The target was the DNA mimic protein DMP19 C-terminal domain-containing protein from Gammaproteobacteria.

Target sequence: MTDRLPCRACGHLILPTTAARNDGLCMPCKGGYRQNIEDGKRFHAERRRYLASPQALYWSALVNRVYDGREGFAGLSPAERSYYAVSVLSGEVHNGGFDQYFGNSSGDQYQAARAGLRELEAEDALALLERAAALLFGDGPVPVSQAERQLRMPTWADEPDRDCEAALDALDTRFYALADALGERLLAHARHHALFALDEPDEA

Starting nanobody, the binder, with each chain numbered sequentially as shown: QVQLVESGGGLVQPGRSLRLSCAASGYGKIFLLMAWYRQAPGKQRELVASIFLFRPIEYADSVKGRFTISRDNGKNTVYLQMNSLKPEDTAVYYCNVDDTDYWGQGTQVTVSS

Structure prediction before any mutation:
């Protein structure tokens, strides 16, 4: 029991027989999954703390009102609409680009996202959103209906416009670069309108 | 009570792709956090990716750039697009919602030449 050896990669103490079989490595390091174990522990703690935060509770309730509430999106206040529409836009684009945003139900609130970005003075993000809309739908209005947007959007299997696909990917990349600035503007908006309770810096 | 049904697994050659789906039901509200975990034989279940209501999105380092998590809140469904699959990705894949103890049967992914 007192003759354990440190793993030569991570330092965790292991039995001499394990070390002999694994060239001095513990099983997680030998198998290449030590970091995944540590990442998982960190994720569990961070997720539990985040899920309990006023921001996360507000966001969950807000999204619930859109999808399960009697009035849906229309039942939100103007400040709530801006927060919702811009947050959804940001999340959808970071996950699957403007193609995903317009192809999902999220695109139903395109006009609210435009108005929200203007209110937040996020003009670079607004320009990218409008350019993506023009690439996908031309100069006409963006269809409000998800079903109609999906019918009009290019399918990449048909390759009807490789230049369009490349242009859209470039807009996605530029949008990724705005993530921190947009997040800061969203938080400032939420604080200004008292959307949820959080540690308010001006009280300190 | 939560019901989770994973699907989309299979046997594929290295370098190929699979798309996993997980339908969540049994709650009257949208889930805050959806995630994919995997468990290889003899190993602990490990986080692969998580998504919180569109963002933030997090990935295990071993899958970044190859896997993409997404969700459709209208369907209470989470997806995992797995590209450039490697033998090391062989595992049973499970979805999870809101960090609960509810787990489905999982879906087997086997990457072998």
């Amino acid at each position: 029991m007192t003759d354990r050896l440190p793993c030569r990669a991570c330092g965790h103490l292991i039995l001499p027989t394990t070390a002999a079989r694994n060239d001095g490595l513990c099983m997680p390091c030998k198998g290449g999954y030590r970091q995944n174990i540590e990442d998982g522990k960190r994720f569990h703690a961070e997720r539990r703390r985040y899920l309990a935060s006023p921001q996360a509770l507000y966001w969950s309730a807000l999204v619930n009102r859109v999808y399960d509430g009697r009035e849906g999106f229309a039942g939100l206040s103007p400040a709530e609409r801006s927060y919702y529409a811009v947050s959804v836009l940001s999340g959808e684009v970071h996950n699957g680009g403007f193609d995903q945003y317009f192809g999902n139900s999220s695109g139903d609130q395109y006009q609210a996202a435009r108005a929200g970005l203007r209110e937040l003075e996020a003009e670079d993000a607004l320009a990218l959103l409008e350019r993506a809309a023009a690439l996908l739908f031309g100069d006409g209005p963006v269809p409000v209906s998800q079903a109609e947007r999906q019918l009009r959007m290019p399918t990449w299997a048909d390759e009807p416009d490789r230049d369009c696909e490349a242009a859209l990917d470039a807009l996605d990349t530029r949008f990724y670069a705005l993530a921190d600035a947009l997040g800061e503007r969203l938080l400032a908006h939420a604080r200004h309108h008292a959307l949820f309770a959080l540690d308010e810096p001006d009280e300190a | 009570q939560v019901q989770l049904v994973e699907s989309g697994g299979g046997l594929v050659q290295p370098g190929r792709s699979l798309r996993l789906s997980c339908a969540a039901s049994g709650y009257g509200k949208i889930f805050l956090l959806m995630a994919w975990y995997r468990q290889a034989p003899g190993k602990q279940r490990e986080l692969v990716a998580s998504i919180f209501l569109f963002r933030p999105i997090e990935y295990a380092d071993s899958v970044k750039g190859r896997f993409t998590i997404s969700r459709d809140n209208g369907k209470n469904t989470v997806y995992l697009q797995m590209n450039s699959l490697k033998p090391e990705d062989t595992a049973v894949y499970y979805c999870n919602v809101d960090d609960t103890d509810y787990w489905g049967q999982g879906t087997q992914v086997t990457v072998s030449s």

Every structure and every change in binding described here was computed rather than measured: the outcomes reflect how a structure prediction model judged each variant's interface.

The first variant carried two replacements in the binder, L32M in CDR1 and F54M in CDR2. In the starting design, which served as the baseline, L32 lay against the target's L51 and S60, while F54 was in contact with W59, V88, G91 and E92. With L32M and F54M on the binder, predicted binding went far down against the baseline. No reliable placement was obtained for the variant, so its new contacts cannot be described. Methionine is nonpolar but has no aromatic ring, and losing the ring at position 54 may have mattered, although the pair does not show which replacement did the harm. The starting design remained the baseline.

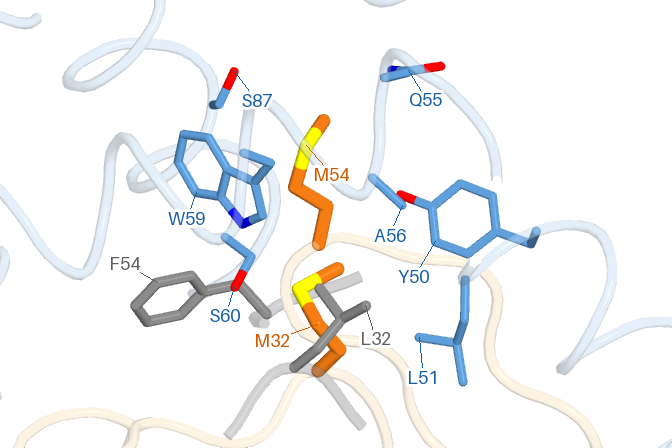
Close-up of L32M and F54M, with the old side chains in gray, the new ones in orange and target residues including L51, W59 and S60 in blue. Throughout, dashed lines are the polar contacts of just the one model drawn; the text counts only contacts that most of the models share.

The next variant, built on the same baseline, combined L53F and P56N, both in CDR2 of the binder. L53 packed against the target's W59 and V63, and its backbone hydrogen-bonded to W59. P56 had no steady contact with the target. Within the binder, the L53F and P56N changes were predicted to decrease its affinity for the target, a plain loss rather than a drastic one. The modelled pose was again too uncertain to read. One possible reason is that phenylalanine was too bulky for the place L53 had filled, but the contribution of N56 could not be separated from it. The baseline did not change.

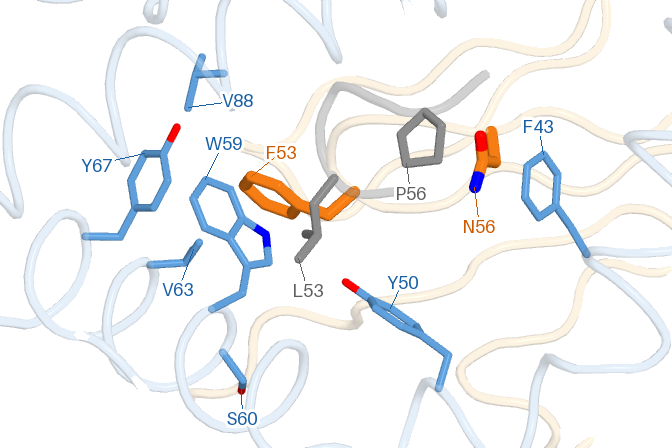
Close-up of L53F and P56N, with target residues including W59, V63 and Y50.

The following variant returned to positions 32 and 56 with different side chains, L32I and P56F. As before, the binder's L32 touched the target's L51 and S60, and P56 touched nothing steadily. By prediction, L32I with P56F was likely an improvement, and a plain one. I32 kept its contact with S60 but not the one with L51, while F56 now lay against Y50. Elsewhere, the binder's D72 gained hydrogen bonds to S105, to both its side chain and its backbone. Other contacts disappeared: the I30 backbone hydrogen bond to N64, the packing of K43 on Y33 and the hydrogen bond from the binder's E46 to N36. The likeliest reason for the gain is the new aromatic contact with Y50, where proline had offered none, though the two replacements were not tested apart. Both were carried forward into the new baseline.

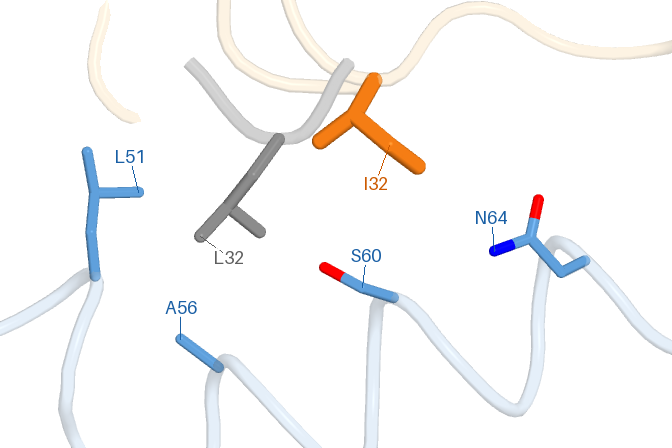
Close-up of L32I, with the target's L51, A56, S60 and N64.

The variant built on this baseline paired F56P with D98L. F56 packed on the target's Y50. D98, in CDR3, made no steady contact itself, but it sat beside D99, which formed a salt bridge with the target's R47. With F56P and D98L on the binder, predicted binding was far down against the baseline. No dependable pose emerged. F56P removed the ring that had met Y50, which may explain part of the loss; D98L exchanged a charged side chain for a greasy one, and its share is unknown. The baseline, with I32 and F56, was kept.

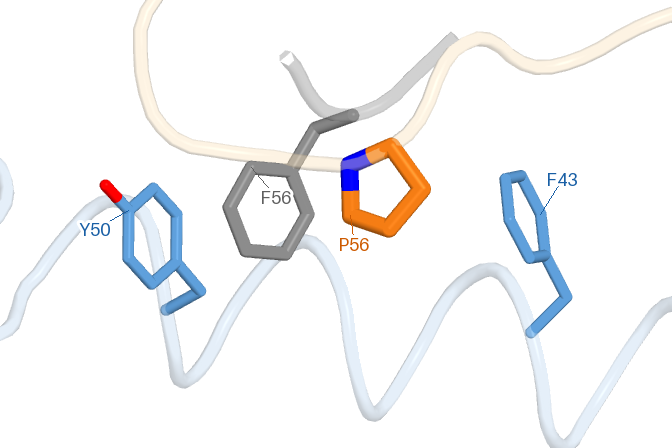
Close-up of F56P, with the variant laid onto the earlier design's pose and the target's F43 and Y50 drawn.

Two more CDR2 positions were then altered together, R55F and E58Q. R55 had no steady contact in the baseline. E58 packed on the target's F43, and in the starting design it had also stood close to the target's E46, a residue of like charge. Within the binder, the R55F and E58Q changes were predicted to increase its affinity for the target, again by a plain margin. F55 packed on W59 and S87. Q58 stayed against F43 and added side-chain hydrogen bonds to the backbone of F43 and to the target's E46. In the framework, the binder's E46 regained its hydrogen bond to N36 and packed on it, and D61 formed a salt bridge with R42. A neutral amide beside an acidic residue avoids the repulsion that glutamate would bring, and this probably helped, as may have the new aromatic contact with W59. The pair does not divide the credit. F55 and Q58 joined the baseline.

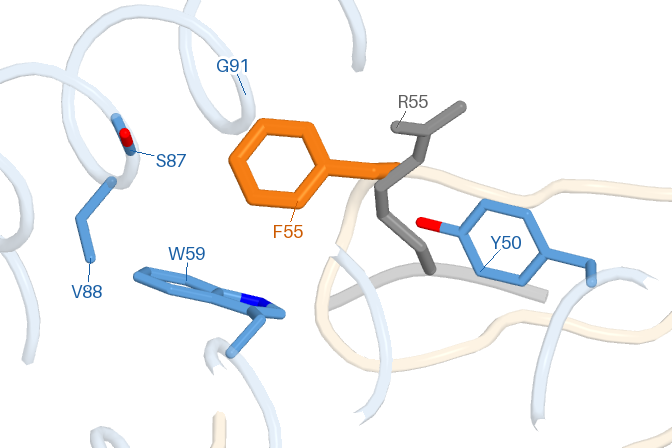
Close-up of R55F, with target residues including W59, S87 and G91.

A single replacement, F56G, was tested next. By now the binder's F56 packed on three target residues, E46, R47 and Y50. By prediction, F56G was likely a setback, and a large one. The model gave no trustworthy pose. Glycine has no side chain with which to replace the lost contacts, and because nothing else was changed, the loss can be assigned to position 56. The baseline stood.

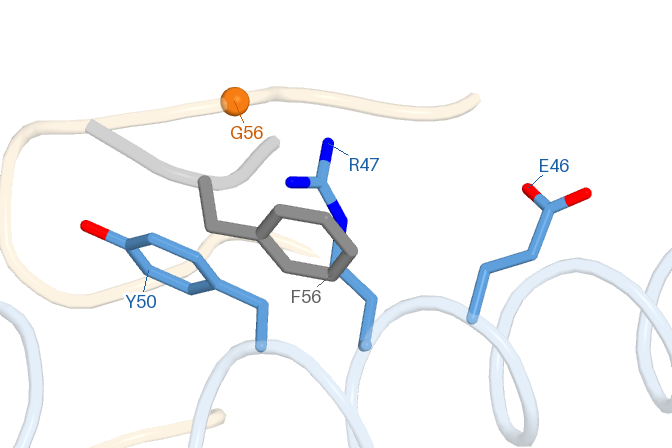
Close-up of F56G, with the target's E46, R47 and Y50.

The next variant joined L33M in CDR1 to F55N in CDR2. L33 packed on the target's R47, and F55 on W59 and S87. With L33M and F55N on the binder, predicted binding was far down against the baseline. The whole pose shifted. M33 now met H44 instead of R47, and N55 only grazed W59 and G91. The binder's Q44 and R45 took up hydrogen bonds to N36, R45 through its backbone, while the binder's E46 lost its contacts with N36 and L47 came away from F43. Asparagine is small and polar, so it was probably a poor substitute for a ring against W59, although M33 may have contributed to the shift. The baseline was unchanged.

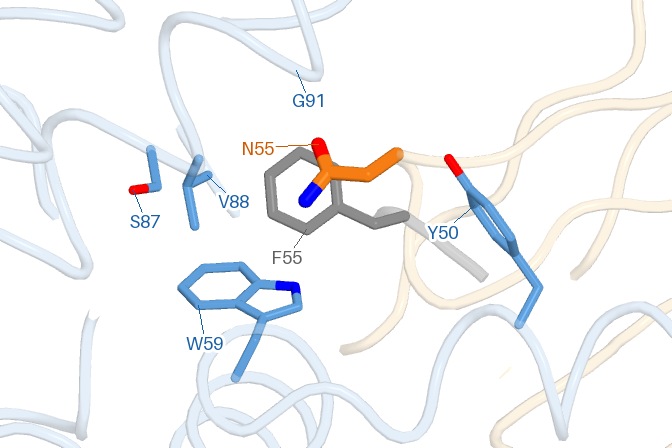
Close-up of F55N, with target residues including W59, S87 and G91.

Tyrosine was then introduced at two binder positions, L33Y and F56Y. L33 packed on the target's R47, and F56 on E46, R47 and Y50. Within the binder, the L33Y and F56Y changes were predicted to leave its affinity for the target about the same. Y33 kept its packing on R47 and added a hydrogen bond to it. Y56 kept all three of its contacts and added a hydrogen bond to the target's E46. The binder's own E46 no longer packed on N36. Tyrosine retains the aromatic ring, which may be why F56 could be exchanged without loss; the extra hydrogen bonds brought no visible gain. The baseline kept L33 and F56.

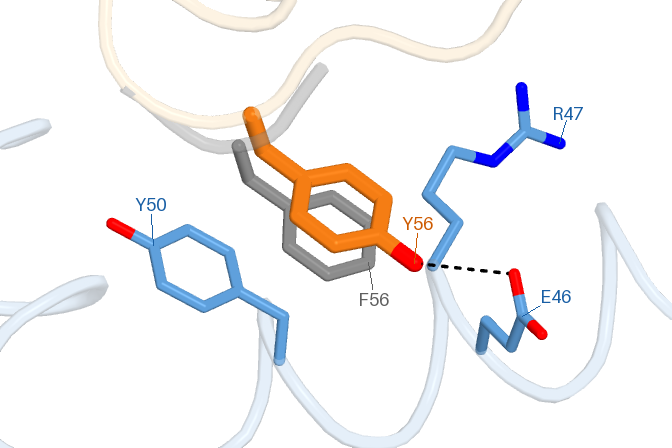
Close-up of F56Y, with the target's E46, R47 and Y50.

Another variant combined I32Y with L53T. I32 only brushed the target's S60 and N64. L53 packed on W59, S60 and V63, with a backbone hydrogen bond to W59. By prediction, I32Y with L53T was likely a setback of plain size. Y32 gained contacts, packing on S60 and V63 and hydrogen-bonding to the backbone of S60. T53, however, packed only on W59, to which its side chain now hydrogen-bonded, and the neighboring F52 lost its contacts with A56 and W59. Threonine is smaller and more polar than leucine, so the weaker nonpolar contact at position 53 is a plausible cause, though Y32 cannot be cleared. The baseline was retained.

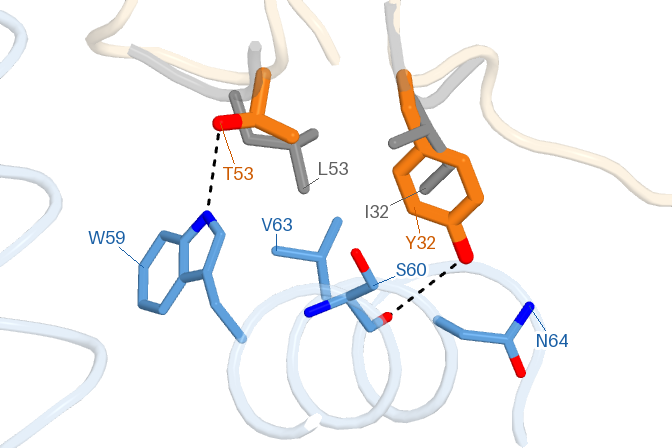
Close-up of I32Y and L53T, with the target's W59, S60, V63 and N64.

A single CDR1 replacement followed, G28T. The binder's G28 came only marginally near the target's D68. With G28T on the binder, predicted binding was plainly up against the baseline. T28 formed a hydrogen bond to D68, and the adjacent K29 packed on Y67 and hydrogen-bonded to D68 through its backbone. Threonine supplied a hydroxyl group where glycine had no side chain, and a hydroxyl can hydrogen-bond to an acidic residue. As the only replacement, G28T accounts for the predicted gain, and T28 entered the baseline.

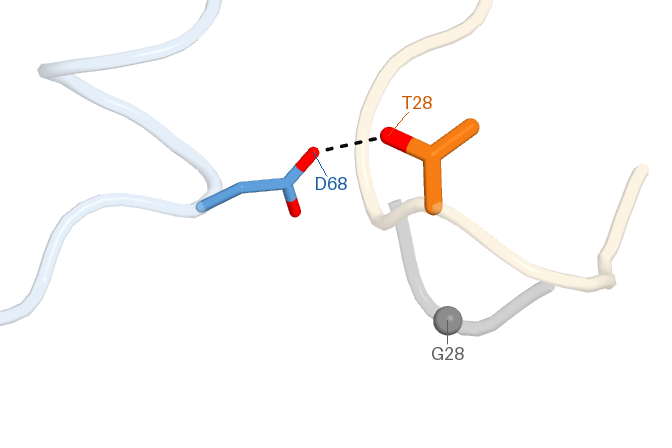
Close-up of G28T, with the target's D68.

The next variant held K29R and F52V. K29 had the contacts just described, with Y67 and D68, and F52 packed on the target's Y50, L51, A56 and W59. Within the binder, the K29R and F52V changes were not predicted to alter its affinity for the target appreciably. R29 reproduced the contacts of K29, as might be expected of a side chain with the same charge. V52 touched only R47 and Y50, and the L53 backbone hydrogen bond to W59 was lost, while Q58 gained a hydrogen bond to R47. The contacts alone do not explain why so much lost packing cost so little. The baseline did not move.

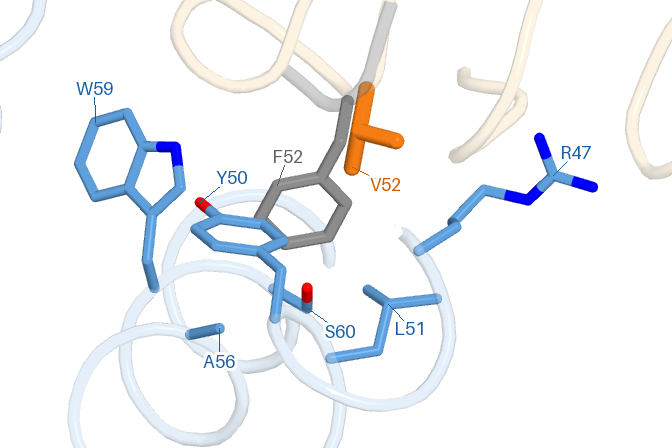
Close-up of F52V, with target residues including Y50, L51, A56 and W59.

F56P was then combined with Q58E. F56 packed on the target's E46, R47 and Y50; Q58 packed on F43 and hydrogen-bonded to its backbone and to E46. By prediction, F56P with Q58E was likely a setback, and a large one. P56 kept only Y50. E58 still packed on F43 but lost both hydrogen bonds and stood close to the target's E46. K29 and the L53 backbone also lost their contacts, and small gains by K43, I57 and D61 did not make up for this. The two negative charges at E58 and E46 would be expected to repel, adding to the lost aromatic packing. The baseline stayed in place.

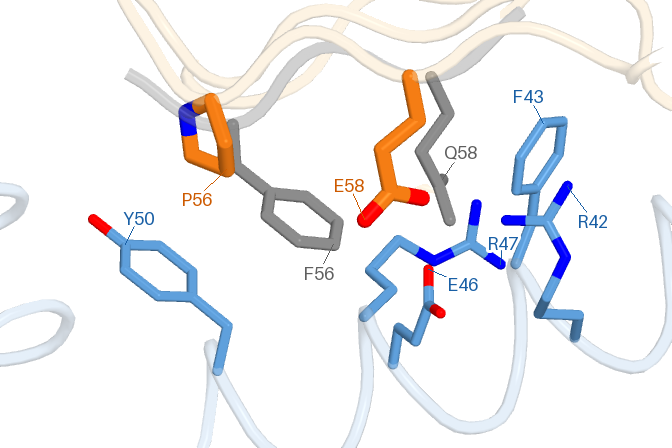
Close-up of F56P and Q58E, with target residues including F43, E46 and Y50.

Y59N was tried alone. The binder's Y59, at the edge of CDR2, only skimmed the target's F43. With Y59N on the binder, predicted binding was about level with the baseline. N59 skimmed F43 in the same way, so there was little contact to lose. The baseline kept Y59.

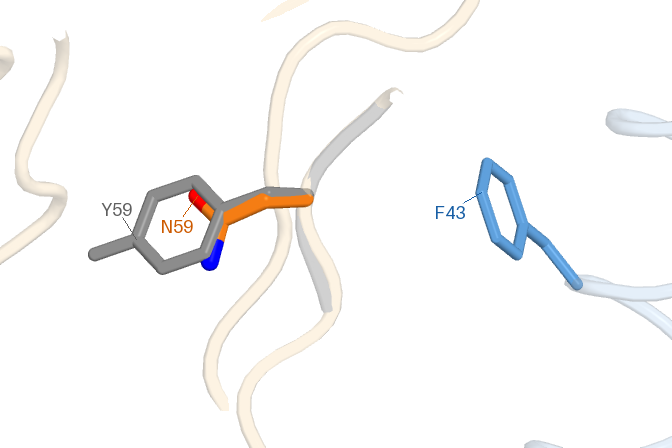
Close-up of Y59N, with the target's F43.

Two CDR2 aromatics were altered in the next variant, F52L and F54Y. F52 packed on the target's Y50, L51, A56 and W59, and F54 on G91 and E92. Within the binder, the F52L and F54Y changes were predicted to make no real difference to its affinity for the target. L52 met R47, Y50 and L51 but left A56 and W59; Y54 kept E92 and left G91. The binder's E46 lost its hydrogen bond to N36. Both new side chains preserved much of the nonpolar character of the old ones, which may have limited the cost. The baseline was not replaced.

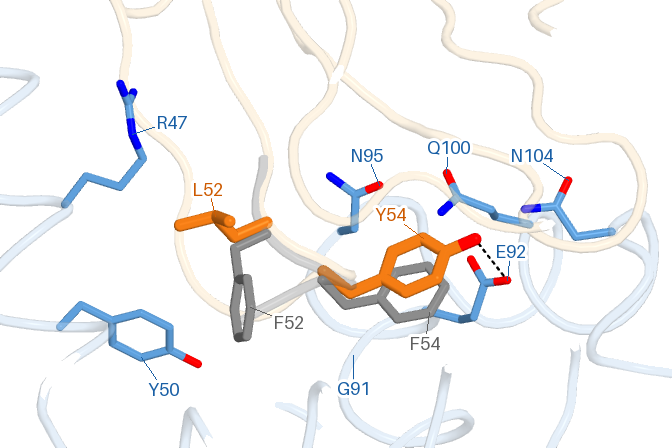
Close-up of F52L and F54Y, with target residues including Y50, G91 and E92.

The following variant put charge at two positions, F55R and Q58E. F55 packed on the target's W59 and S87, while Q58 had its packing on F43 and its hydrogen bonds to the F43 backbone and E46. By prediction, F55R with Q58E was likely a setback, again a large one. R55 stayed against W59 and gained hydrogen bonds to Y83 and S87. E58 kept F43 but lost its hydrogen bonds and faced the target's E46. F56 also lost its contact with that E46, and the binder's E46 its hydrogen bond to N36. Repulsion between E58 and E46 is a likely contributor, but the part played by R55 remains open. The baseline was kept.

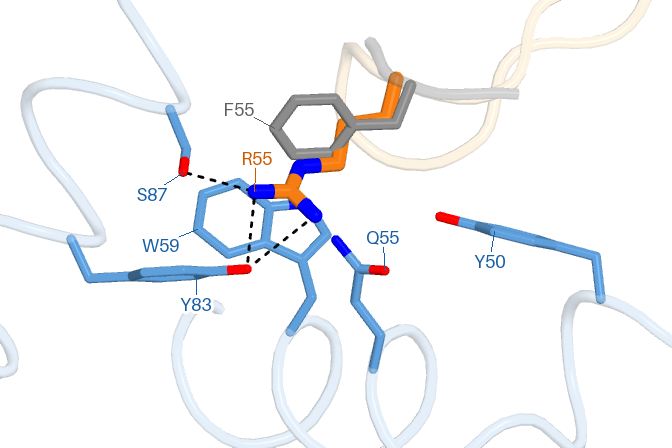
Close-up of F55R, with target residues including W59, Y83 and S87.

I32V and L33Y came next, both in CDR1. I32 packed on the target's S60, and L33 on R47. With I32V and L33Y on the binder, predicted binding was about level with the baseline. V32 made only light contact with S60 and N64, Y33 added a hydrogen bond to R47, and the L53 backbone lost its hydrogen bond to W59. Valine is only slightly smaller than isoleucine, so a modest effect is unsurprising. The baseline was unaltered.

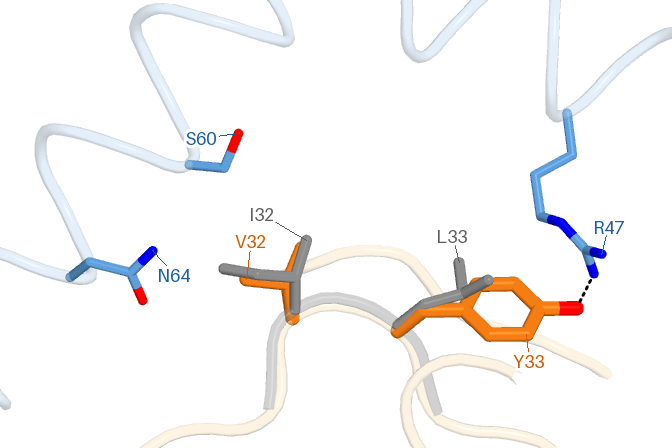
Close-up of I32V and L33Y, with the target's R47, S60 and N64.

F52M was then paired with Y59R. F52 packed on the target's Y50, L51, A56 and W59, and Y59 skimmed F43. Within the binder, the F52M and Y59R changes were predicted to decrease its affinity for the target by a large margin. M52 met R47, Y50 and L51, the same three residues that L52 had met without a predicted loss, and R59 still only skimmed F43. The contacts therefore do not explain the size of the drop. The added positive charge at position 59 is one suspect, but nothing here isolates it. The baseline stood.

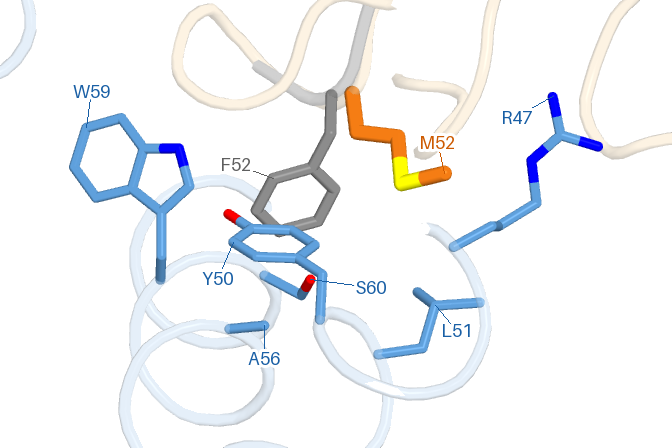
Close-up of F52M, with target residues including R47, Y50, L51 and W59.

F55M was tested alone. F55 packed on the target's W59 and S87. By prediction, F55M was likely a wash. M55 stayed on W59, exchanged S87 for the target's Q55, and left F54 with an added contact to N95. A nonpolar side chain of useful length seems to have been enough to hold W59. The baseline kept F55.

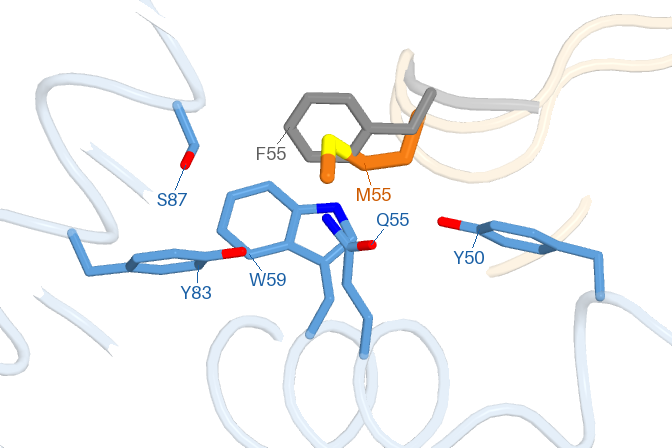
Close-up of F55M, with target residues including Q55, W59 and S87.

The best design overall was thus the one reached with G28T, which carried T28, I32, F55, F56 and Q58. It was predicted to bind far better than the starting nanobody.

Best design: QVQLVESGGGLVQPGRSLRLSCAASGYTKIFILMAWYRQAPGKQRELVASIFLFFFIQYADSVKGRFTISRDNGKNTVYLQMNSLKPEDTAVYYCNVDDTDYWGQGTQVTVSS

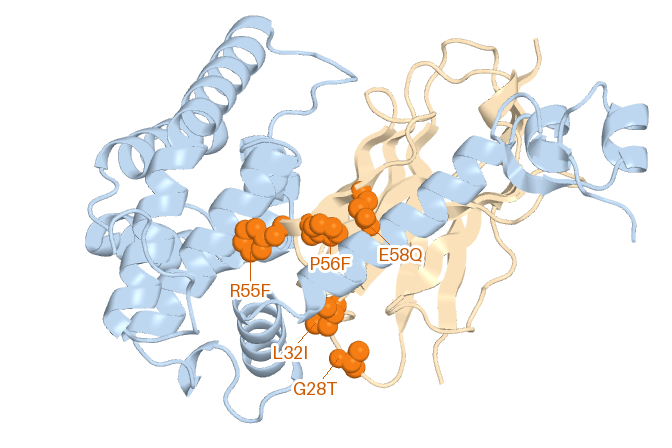
The whole final complex, with the target in pale blue, the binder in pale orange and the side chains that differ from the start as orange spheres.

Taken together, the predictions favored a binder that lays a nonpolar, largely aromatic CDR2 across the target's Y50 and W59. Position 56 gave the clearest lesson: F and Y held there, whereas G alone was very costly and P did badly in both pairs that restored it. Position 55 favored a nonpolar side chain against W59, either F or M, while N and R appeared only in variants that lost heavily. L53 was best left alone, since neither F nor T came through in its pair. Position 54 seemed to want an aromatic ring, and position 52 tolerated V and L, with M unresolved.

Near the target's acidic residues, the predictions favored neutral side chains that can hydrogen-bond. T28 served this purpose at D68, and Q58 at E46, where E58 brought a like charge and accompanied large losses, though never alone. In CDR1, position 32 accepted I or V, and position 33 accepted L or Y over R47. K29 could become R. At the edge, position 59 tolerated N, while R remained doubtful. The predictions thus advised against small or polar side chains over W59, the loss of the ring at position 56 and negative charge beside E46.